User: What does the starting design look like? It is a nanobody against a VapC family toxin from a type II toxin-antitoxin system of Saprospirales.

Target: MLIDSNIIIIASKLTNIGVLNYLKKREKALCASIVSKIEVLGYHQLKQVEKEFLNNFFNAIPILQLDAVVAEKAIELRQRKPLSLADSILAATALVNNLPLFTDNIKDYAGIKGLKLISVDDALSSS

Nanobody: EVQLVESGGGLVQAGGSLRLSCVASGIDIDDYVMAWYRQPPGNERDWVATIYDDYIRYADSVKGRFTVSRDNAKNTLYLQMNSLEPEDTATYYCWDGTDQIWGQGTLVTVSS

Computed backbone of the complex, before any changes:
Amino acid sequence: MLIDSNIIIIASKLTNIGVLNYLKKREKALCASIVSKIEVLGYHQLKQVEKEFLNNFFNAIPILQLDAVVAEKAIELRQRKPLSLADSILAATALVNNLPLFTDNIKDYAGIKGLKLISVDDALSSS
Amino acid sequence: EVQLVESGGGLVQAGGSLRLSCVASGIDIDDYVMAWYRQPPGNERDWVATIYDDYIRYADSVKGRFTVSRDNAKNTLYLQMNSLEPEDTATYYCWDGTDQIWGQGTLVTVSS
């Protein structure tokens, strides 16, 4: 399961225990994109407790690289619909690796053929 | 069948201390992200603290006064509340993030 940058940010606040428990139960199946690591750890206003959590989080899971195959897919996606650079790389990474994408922004990825999405609502209703 | 039972609430004067307990059954609390919430009279439920493995975070309003701890042998979560203020008056709940019906909680009343 590929985790979107927003989900990682939500987890780092340590206030949404539903999301935290969903991730903890699936920790062996989690991965993130290098773009998410840059976007999240590169944020200049991170609090020290968030920085500490995030460093350990990214060190504990596979980090998928932006290679030429992912880049070509991201280019194709951006040509079809107005996606941010980061969103296009995340969607492309998920498609190339045949992974579901966990996101709270389902609408941003709507209409991308072959992309499997997991919403926060799906995660919180999986009791 | 997960059950979380809160206890240790009561009437205390401002500046006083209480320790709340949350006894869990049906889960091992060490395997879960656990939190304390409180609901002041006539208000919505507010987040108080989260414990996730070695990470603990507190709401700004309780930081420095409240401490969360675990006793894994008793499968029990604790909330140590010091320097209590009237605004800490609430029903306190522990929670594991599921869509369960909230229990009755434990009432803490802080008088001035």

Model: All structures and binding effects here are computed, and none has been tested experimentally. Numbering runs sequentially along each chain, without an antibody scheme.

The nanobody sits on a mostly helical surface. Its Val33, Ala35, Thr50 and Trp95 gather around the target's Ile17. In CDR2, Tyr52 lies against target Leu20, Lys24 and Phe53, while Asp53 forms a salt bridge with that lysine. Backbone hydrogen bonds from binder residues 33 and 96 hold target Asn21.

User: What happens with Val33 to Leu, Tyr55 to Pro and Asp99 to Ile?

Model: Predicted affinity falls sharply, and no reliable binding mode emerges. Val33 fits against target Ile17, Leu20 and Asn21, where leucine may be too long. Proline cannot reproduce Tyr55's hydrogen bond to target Asn56, while Asp99 has no lasting contact to lose.

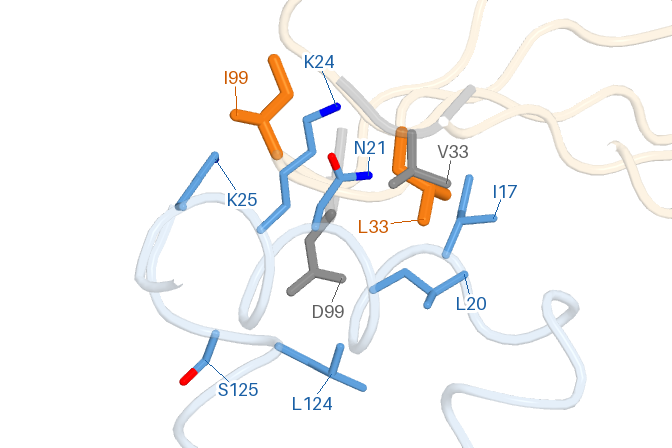
Val33 to Leu and Asp99 to Ile are overlaid on the starting pose near target Ile17, Asn21 and Leu124, with old side chains gray, new ones orange and target residues blue. Only one of the repeated predictions is pictured each time, with dashes for its possible hydrogen bonds; some don't hold up in repeat predictions, and the text doesn't count them.

User: And Tyr52 to Phe with Arg57 to Tyr?

Model: Predicted affinity is about unchanged, so the starting design remains the current lead. Phe52 keeps tyrosine's contacts, suggesting the ring matters more than the hydroxyl. Tyr57 gives up arginine's hydrogen bond to the target's Lys13 backbone but gains one to Asn56 and reaches Val49, Glu52 and Phe53. Gains and losses may cancel.

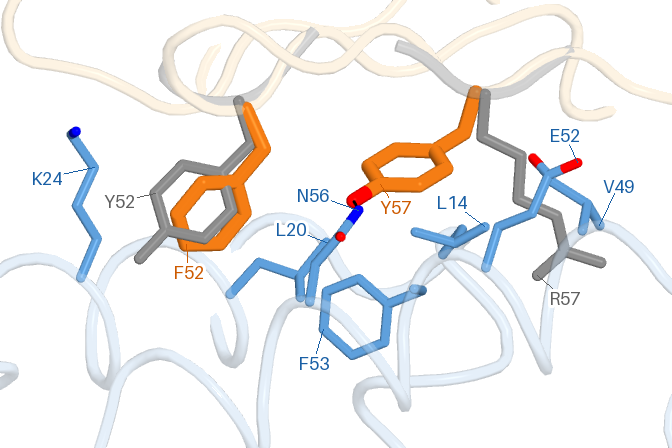
Tyr52 to Phe and Arg57 to Tyr appear near target Leu14, Leu20 and Phe53.

User: What about Val33 to Arg, Ala35 to Phe and Asp53 to Leu?

Model: The calculation strongly disfavors them and cannot place the nanobody convincingly. Two small side chains beside target Ile17 become bulky, one also charged, and leucine cannot form the salt bridge to target Lys24. Any of these could be responsible.

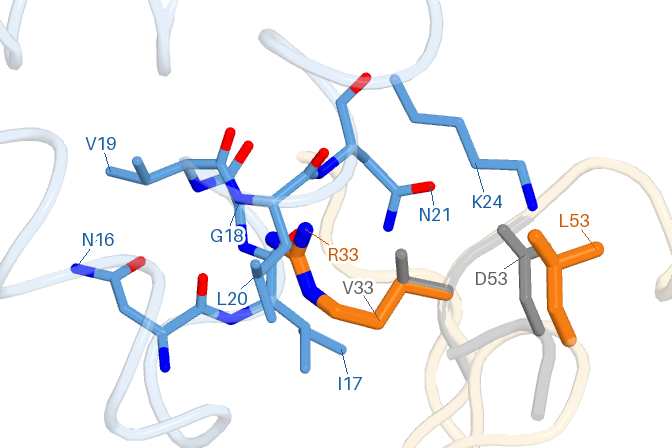
Val33 to Arg and Asp53 to Leu are shown by target Ile17, Leu20 and Lys24.

User: How does Asp53 to Ala with Gly97 to Asp fare?

Model: The pair is predicted to impair binding severely, leaving the complex poorly defined. Alanine removes the charge facing target Lys24. Gly97 only grazes target Ile17, Gly18 and Asn21, and aspartate may introduce a charge with no partner there.

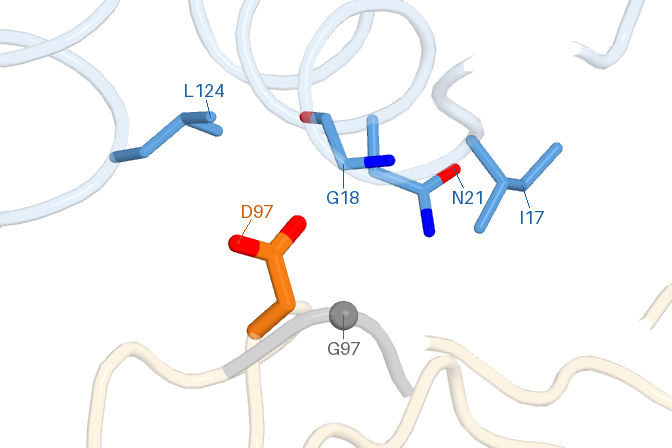
Gly97 to Asp is shown beside target Ile17, Gly18 and Asn21.

User: Suppose we take Tyr32 to Ser, Ala35 to Tyr and Arg57 to Lys?

Model: This candidate is predicted to weaken binding greatly, with no dependable placement. Serine removes the ring resting on target Lys25, tyrosine may crowd target Ile17, and lysine keeps a positive charge near target Lys47.

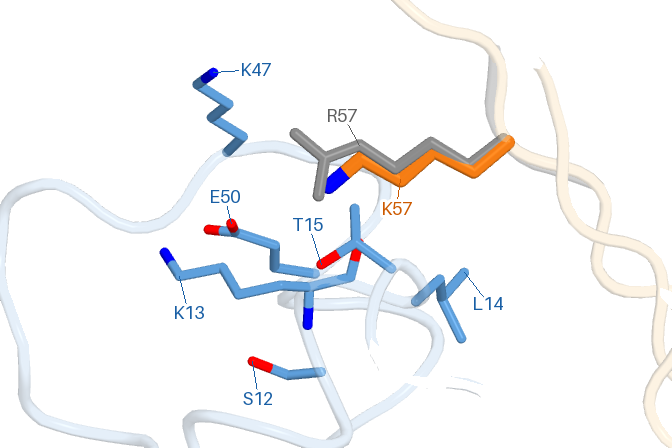
Arg57 to Lys is shown near target Lys13, Leu14 and Lys47.

User: What do Tyr32 to Phe, Tyr52 to Arg and Gly97 to Tyr do?

Model: Together they are predicted to be very harmful, and the docking becomes uncertain. Arg52 is a plausible cause, since it replaces a ring against target Leu20 and Phe53 with a positive charge near Lys24. The other mutations may contribute.

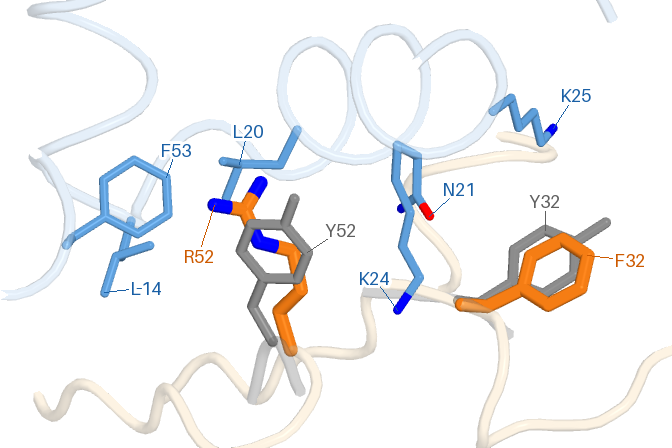
Tyr52 to Arg and Tyr32 to Phe appear by target Leu20, Lys24, Lys25 and Phe53.

User: And Tyr32 to Phe, Asp53 to Thr and Tyr55 to Phe?

Model: Predicted affinity falls steeply, again without a trustworthy arrangement. Both rings survive, but the new side chains can supply neither the salt bridge to target Lys24 nor the hydrogen bond to target Asn56.

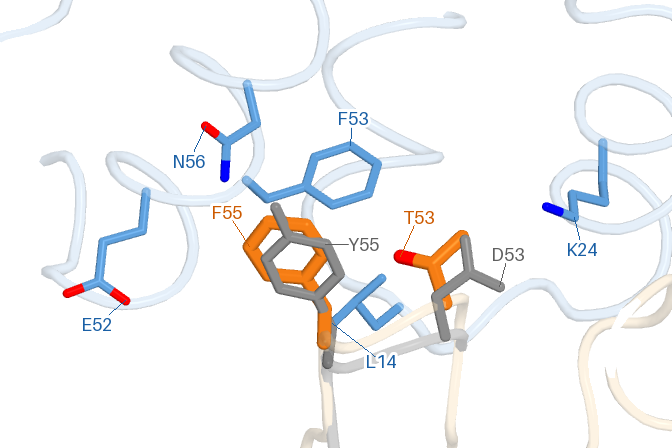
Tyr55 to Phe and Asp53 to Thr are shown near target Lys24, Phe53 and Asn56.

User: What about Ile56 to Leu with Arg57 to Ala?

Model: This is predicted to improve binding and becomes the current lead. Neither side chain at binder position 56 makes steady contact. Ala57 still touches target Leu14, loses the hydrogen bond to Lys13, and removes a positive charge near Lys47. Relieved repulsion may help, although the Tyr57 candidate also removed that charge without a net gain.

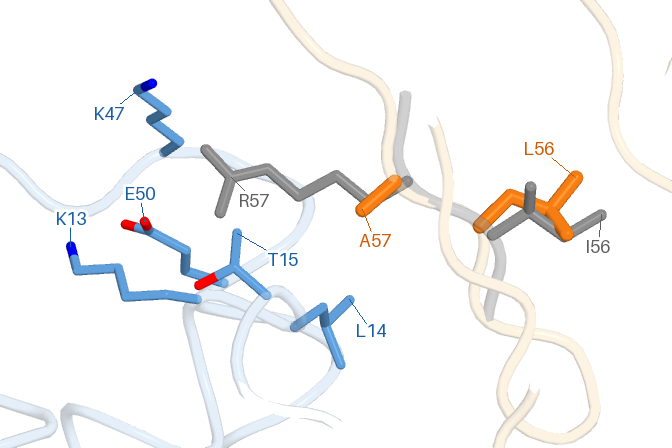
Arg57 to Ala and Ile56 to Leu appear near target Lys13, Leu14 and Lys47.

User: On that background, how do Tyr55 to Val, Trp95 to Tyr and Asp96 to Asn fare?

Model: Predicted affinity rises, and this candidate takes over as the current lead. Val55 trades contacts with target Phe53 and Asn56 for one with Glu52. Tyr95 stays against target Ile17, and Asn96 keeps the backbone hydrogen bond to target Asn21. The binder's Tyr37 now touches Ile17 too and hydrogen-bonds to the target's Thr15 backbone. Perhaps the smaller ring at 95 lets it approach, but no mutation can be credited alone.

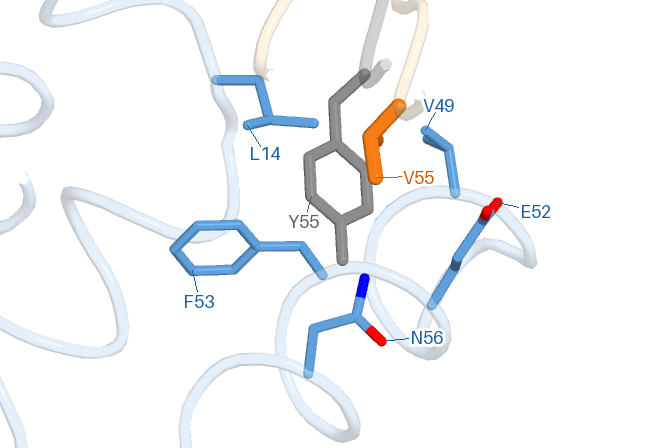
Tyr55 to Val is shown by target Glu52, Phe53 and Asn56.

User: What follows from Leu56 to Ile and Gly97 to Tyr?

Model: They are disfavored by the calculation, so the current lead stays. Position 56 skims target Val49 either way. Tyr97 adds contact with target Ile17, Gly18 and Leu124, but the binder's Asn96 loses its hydrogen bond to Asn21. The added bulk may displace CDR3, costing more than it gains.

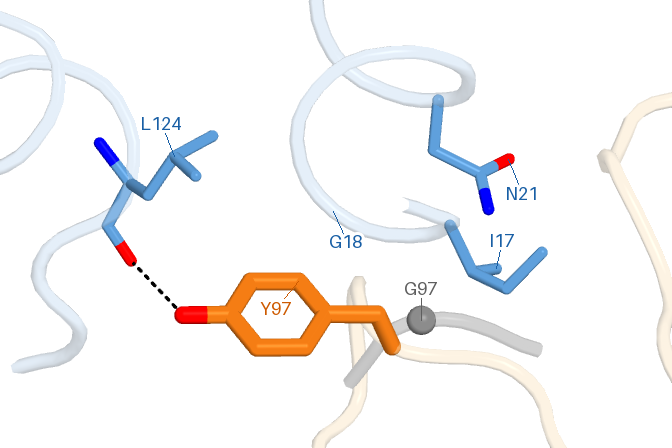
Gly97 to Tyr is shown with target Ile17, Gly18, Asn21 and Leu124.

User: How about Tyr32 to Leu, Tyr95 to Leu and Gly97 to Leu?

Model: The set is predicted to impair binding heavily, and no credible complex results. In the current lead, Tyr32 touches target Asn21 and hydrogen-bonds to Lys25, a bond leucine's side chain cannot make. The ring against target Ile17 also goes, and position 97 again gains bulk.

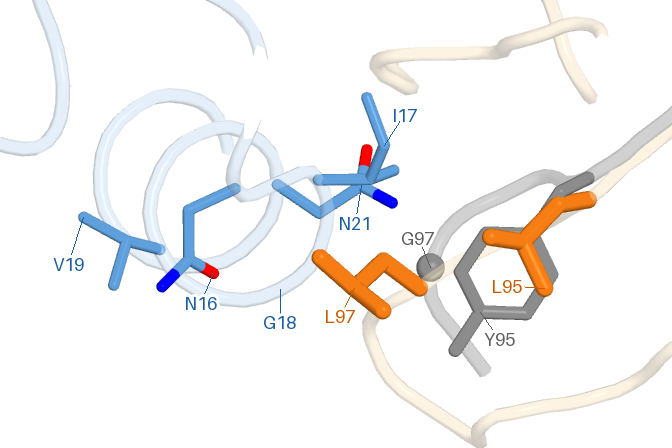
Gly97 to Leu and Tyr95 to Leu appear near target Ile17, Gly18 and Asn21.

User: And Val33 to Phe, Tyr52 to Arg and Tyr95 to Phe?

Model: Predicted affinity falls a long way, with the nanobody's position unresolved. Phe33 may overfill the space by target Ile17 and Leu20, and Arg52 again brings positive charge toward target Lys24. Phe95's share is unclear.

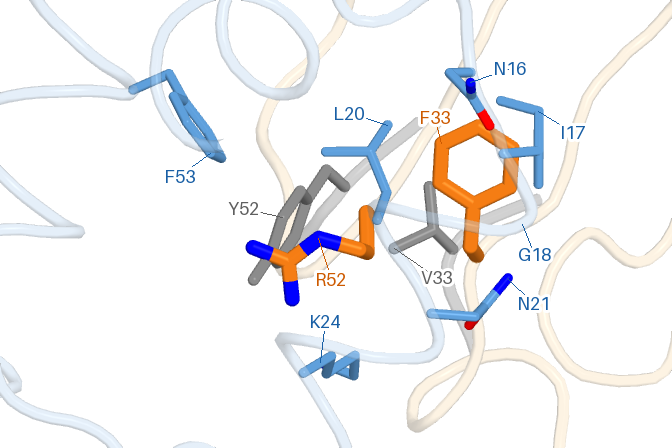
Val33 to Phe and Tyr52 to Arg are shown by target Ile17, Leu20, Lys24 and Phe53.

User: What happens with Asp54 to Ile, Leu56 to Thr and Tyr95 to Phe?

Model: They are predicted to weaken binding markedly. Position 54 loses a faint contact with target Glu52, Thr56 still brushes target Val49, and Phe95 still meets target Ile17. The binder's Tyr37 loses its hydrogen bond to Thr15, but these modest changes do not fully explain the drop.

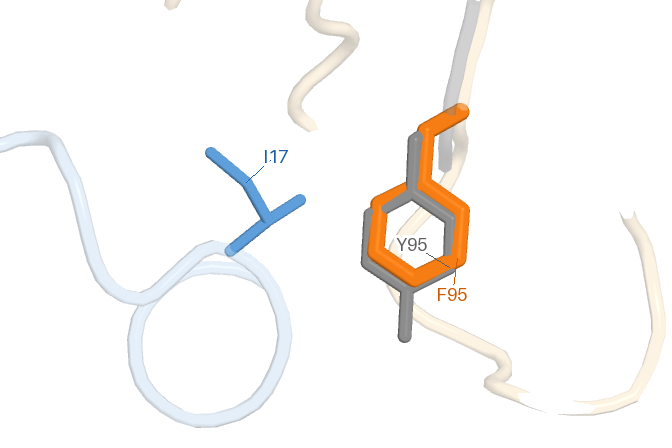
Tyr95 to Phe is shown beside target Ile17.

User: What about Thr50 to Ile with Tyr95 to Phe?

Model: The calculation strongly disfavors this pair. Ile50 keeps contact with target Leu14 and Ile17 but loses threonine's hydrogen bond to the Leu14 backbone, possibly leaving a polar group unsatisfied. The binder's Ala57 leaves Leu14, and its Asp53 nears the like-charged target Glu27. Phe95 retains its contact, yet cannot be ruled out.

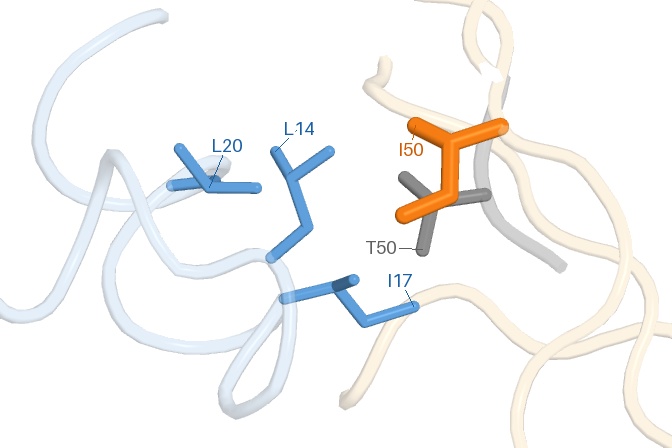
Thr50 to Ile is shown among target Leu14, Ile17 and Leu20.

User: How do Thr50 to Tyr, Leu56 to Glu and Ala57 to Phe compare?

Model: They are predicted to be very harmful. Tyr50 keeps the hydrogen bond to target Leu14 and reaches Leu20, Phe57 spreads onto target Val49, Glu52 and Phe53, and Glu56 makes no lasting contact. However, the binder's Ala35 leaves Ile17, Val55 leaves Glu52, and Tyr37 loses its bond to Thr15. The large rings may shift the nanobody out of its fit.

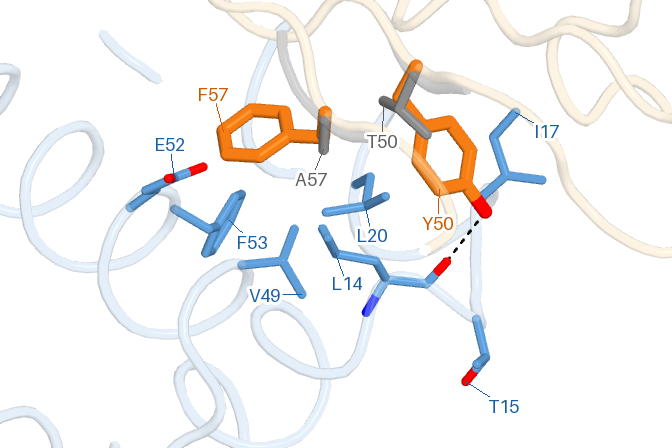
Thr50 to Tyr and Ala57 to Phe appear near target Leu14, Ile17, Val49 and Phe53.

User: And Tyr32 to Phe with Asp53 to Ser?

Model: Predicted affinity falls substantially. Phe32 stays against target Asn21 and Lys25 but loses the hydrogen bond to that lysine, while Ser53 only grazes target Lys24 where aspartate forms a salt bridge. Both lysines lose polar partners, which probably explains the drop.

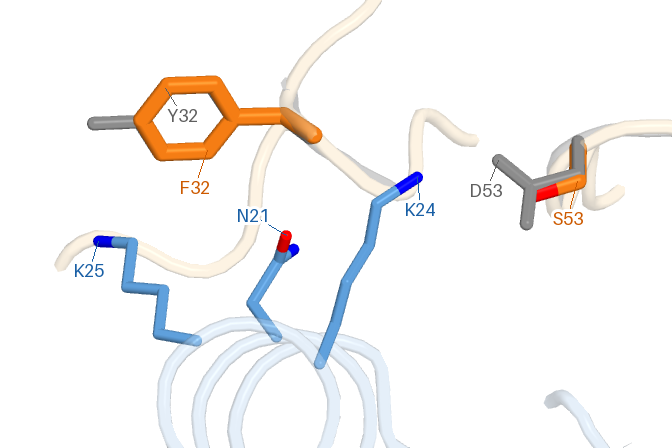
Tyr32 to Phe and Asp53 to Ser are shown by target Asn21, Lys24 and Lys25.

User: What do Thr50 to Val and Val55 to Glu do?

Model: They are predicted to impair binding greatly, leaving no reliable model of the complex. Valine matches threonine's shape but lacks the hydroxyl for the target's Leu14 backbone, and Glu55 may repel target Glu52.

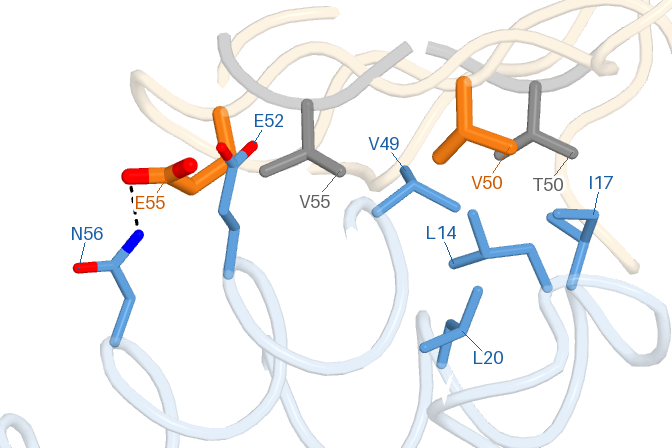
Thr50 to Val and Val55 to Glu appear near target Leu14, Ile17 and Glu52.

User: Which design comes out best, and what does this target want?

Model: The best carries Tyr55 to Val, Ile56 to Leu, Arg57 to Ala, Trp95 to Tyr and Asp96 to Asn. It is predicted to bind far better than the start, with a confidently modeled interface.

Final nanobody: EVQLVESGGGLVQAGGSLRLSCVASGIDIDDYVMAWYRQPPGNERDWVATIYDDVLAYADSVKGRFTVSRDNAKNTLYLQMNSLEPEDTATYYCYNGTDQIWGQGTLVTVSS

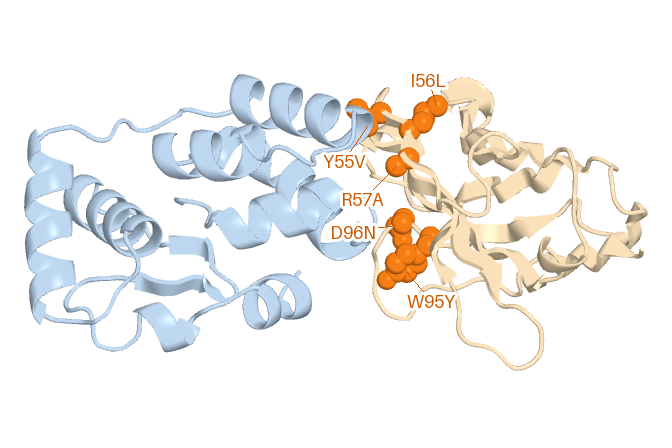
The final complex shows the target in pale blue and the binder in pale orange, with side chains that differ from the start as orange spheres.

Mutations come in groups, so individual roles are inferences. Around target Ile17, the predictions favor compact binder residues at 33 and 35, with tyrosines at 37 and 95. They favor an aromatic ring at 52 against target Leu20 and Phe53, and small, uncharged residues at 55 and 57.

They also favor keeping the polar links from binder to target: Thr50 to the Leu14 backbone, Asp53 to Lys24, Tyr32 to Lys25, and the backbone at 33 and 96 to Asn21. Avoid bulk at 33, 35, 50 and 97, positive charge at 52 and 57, and negative charge at 55. Extra contact that displaces existing hydrogen bonds brings no predicted gain here.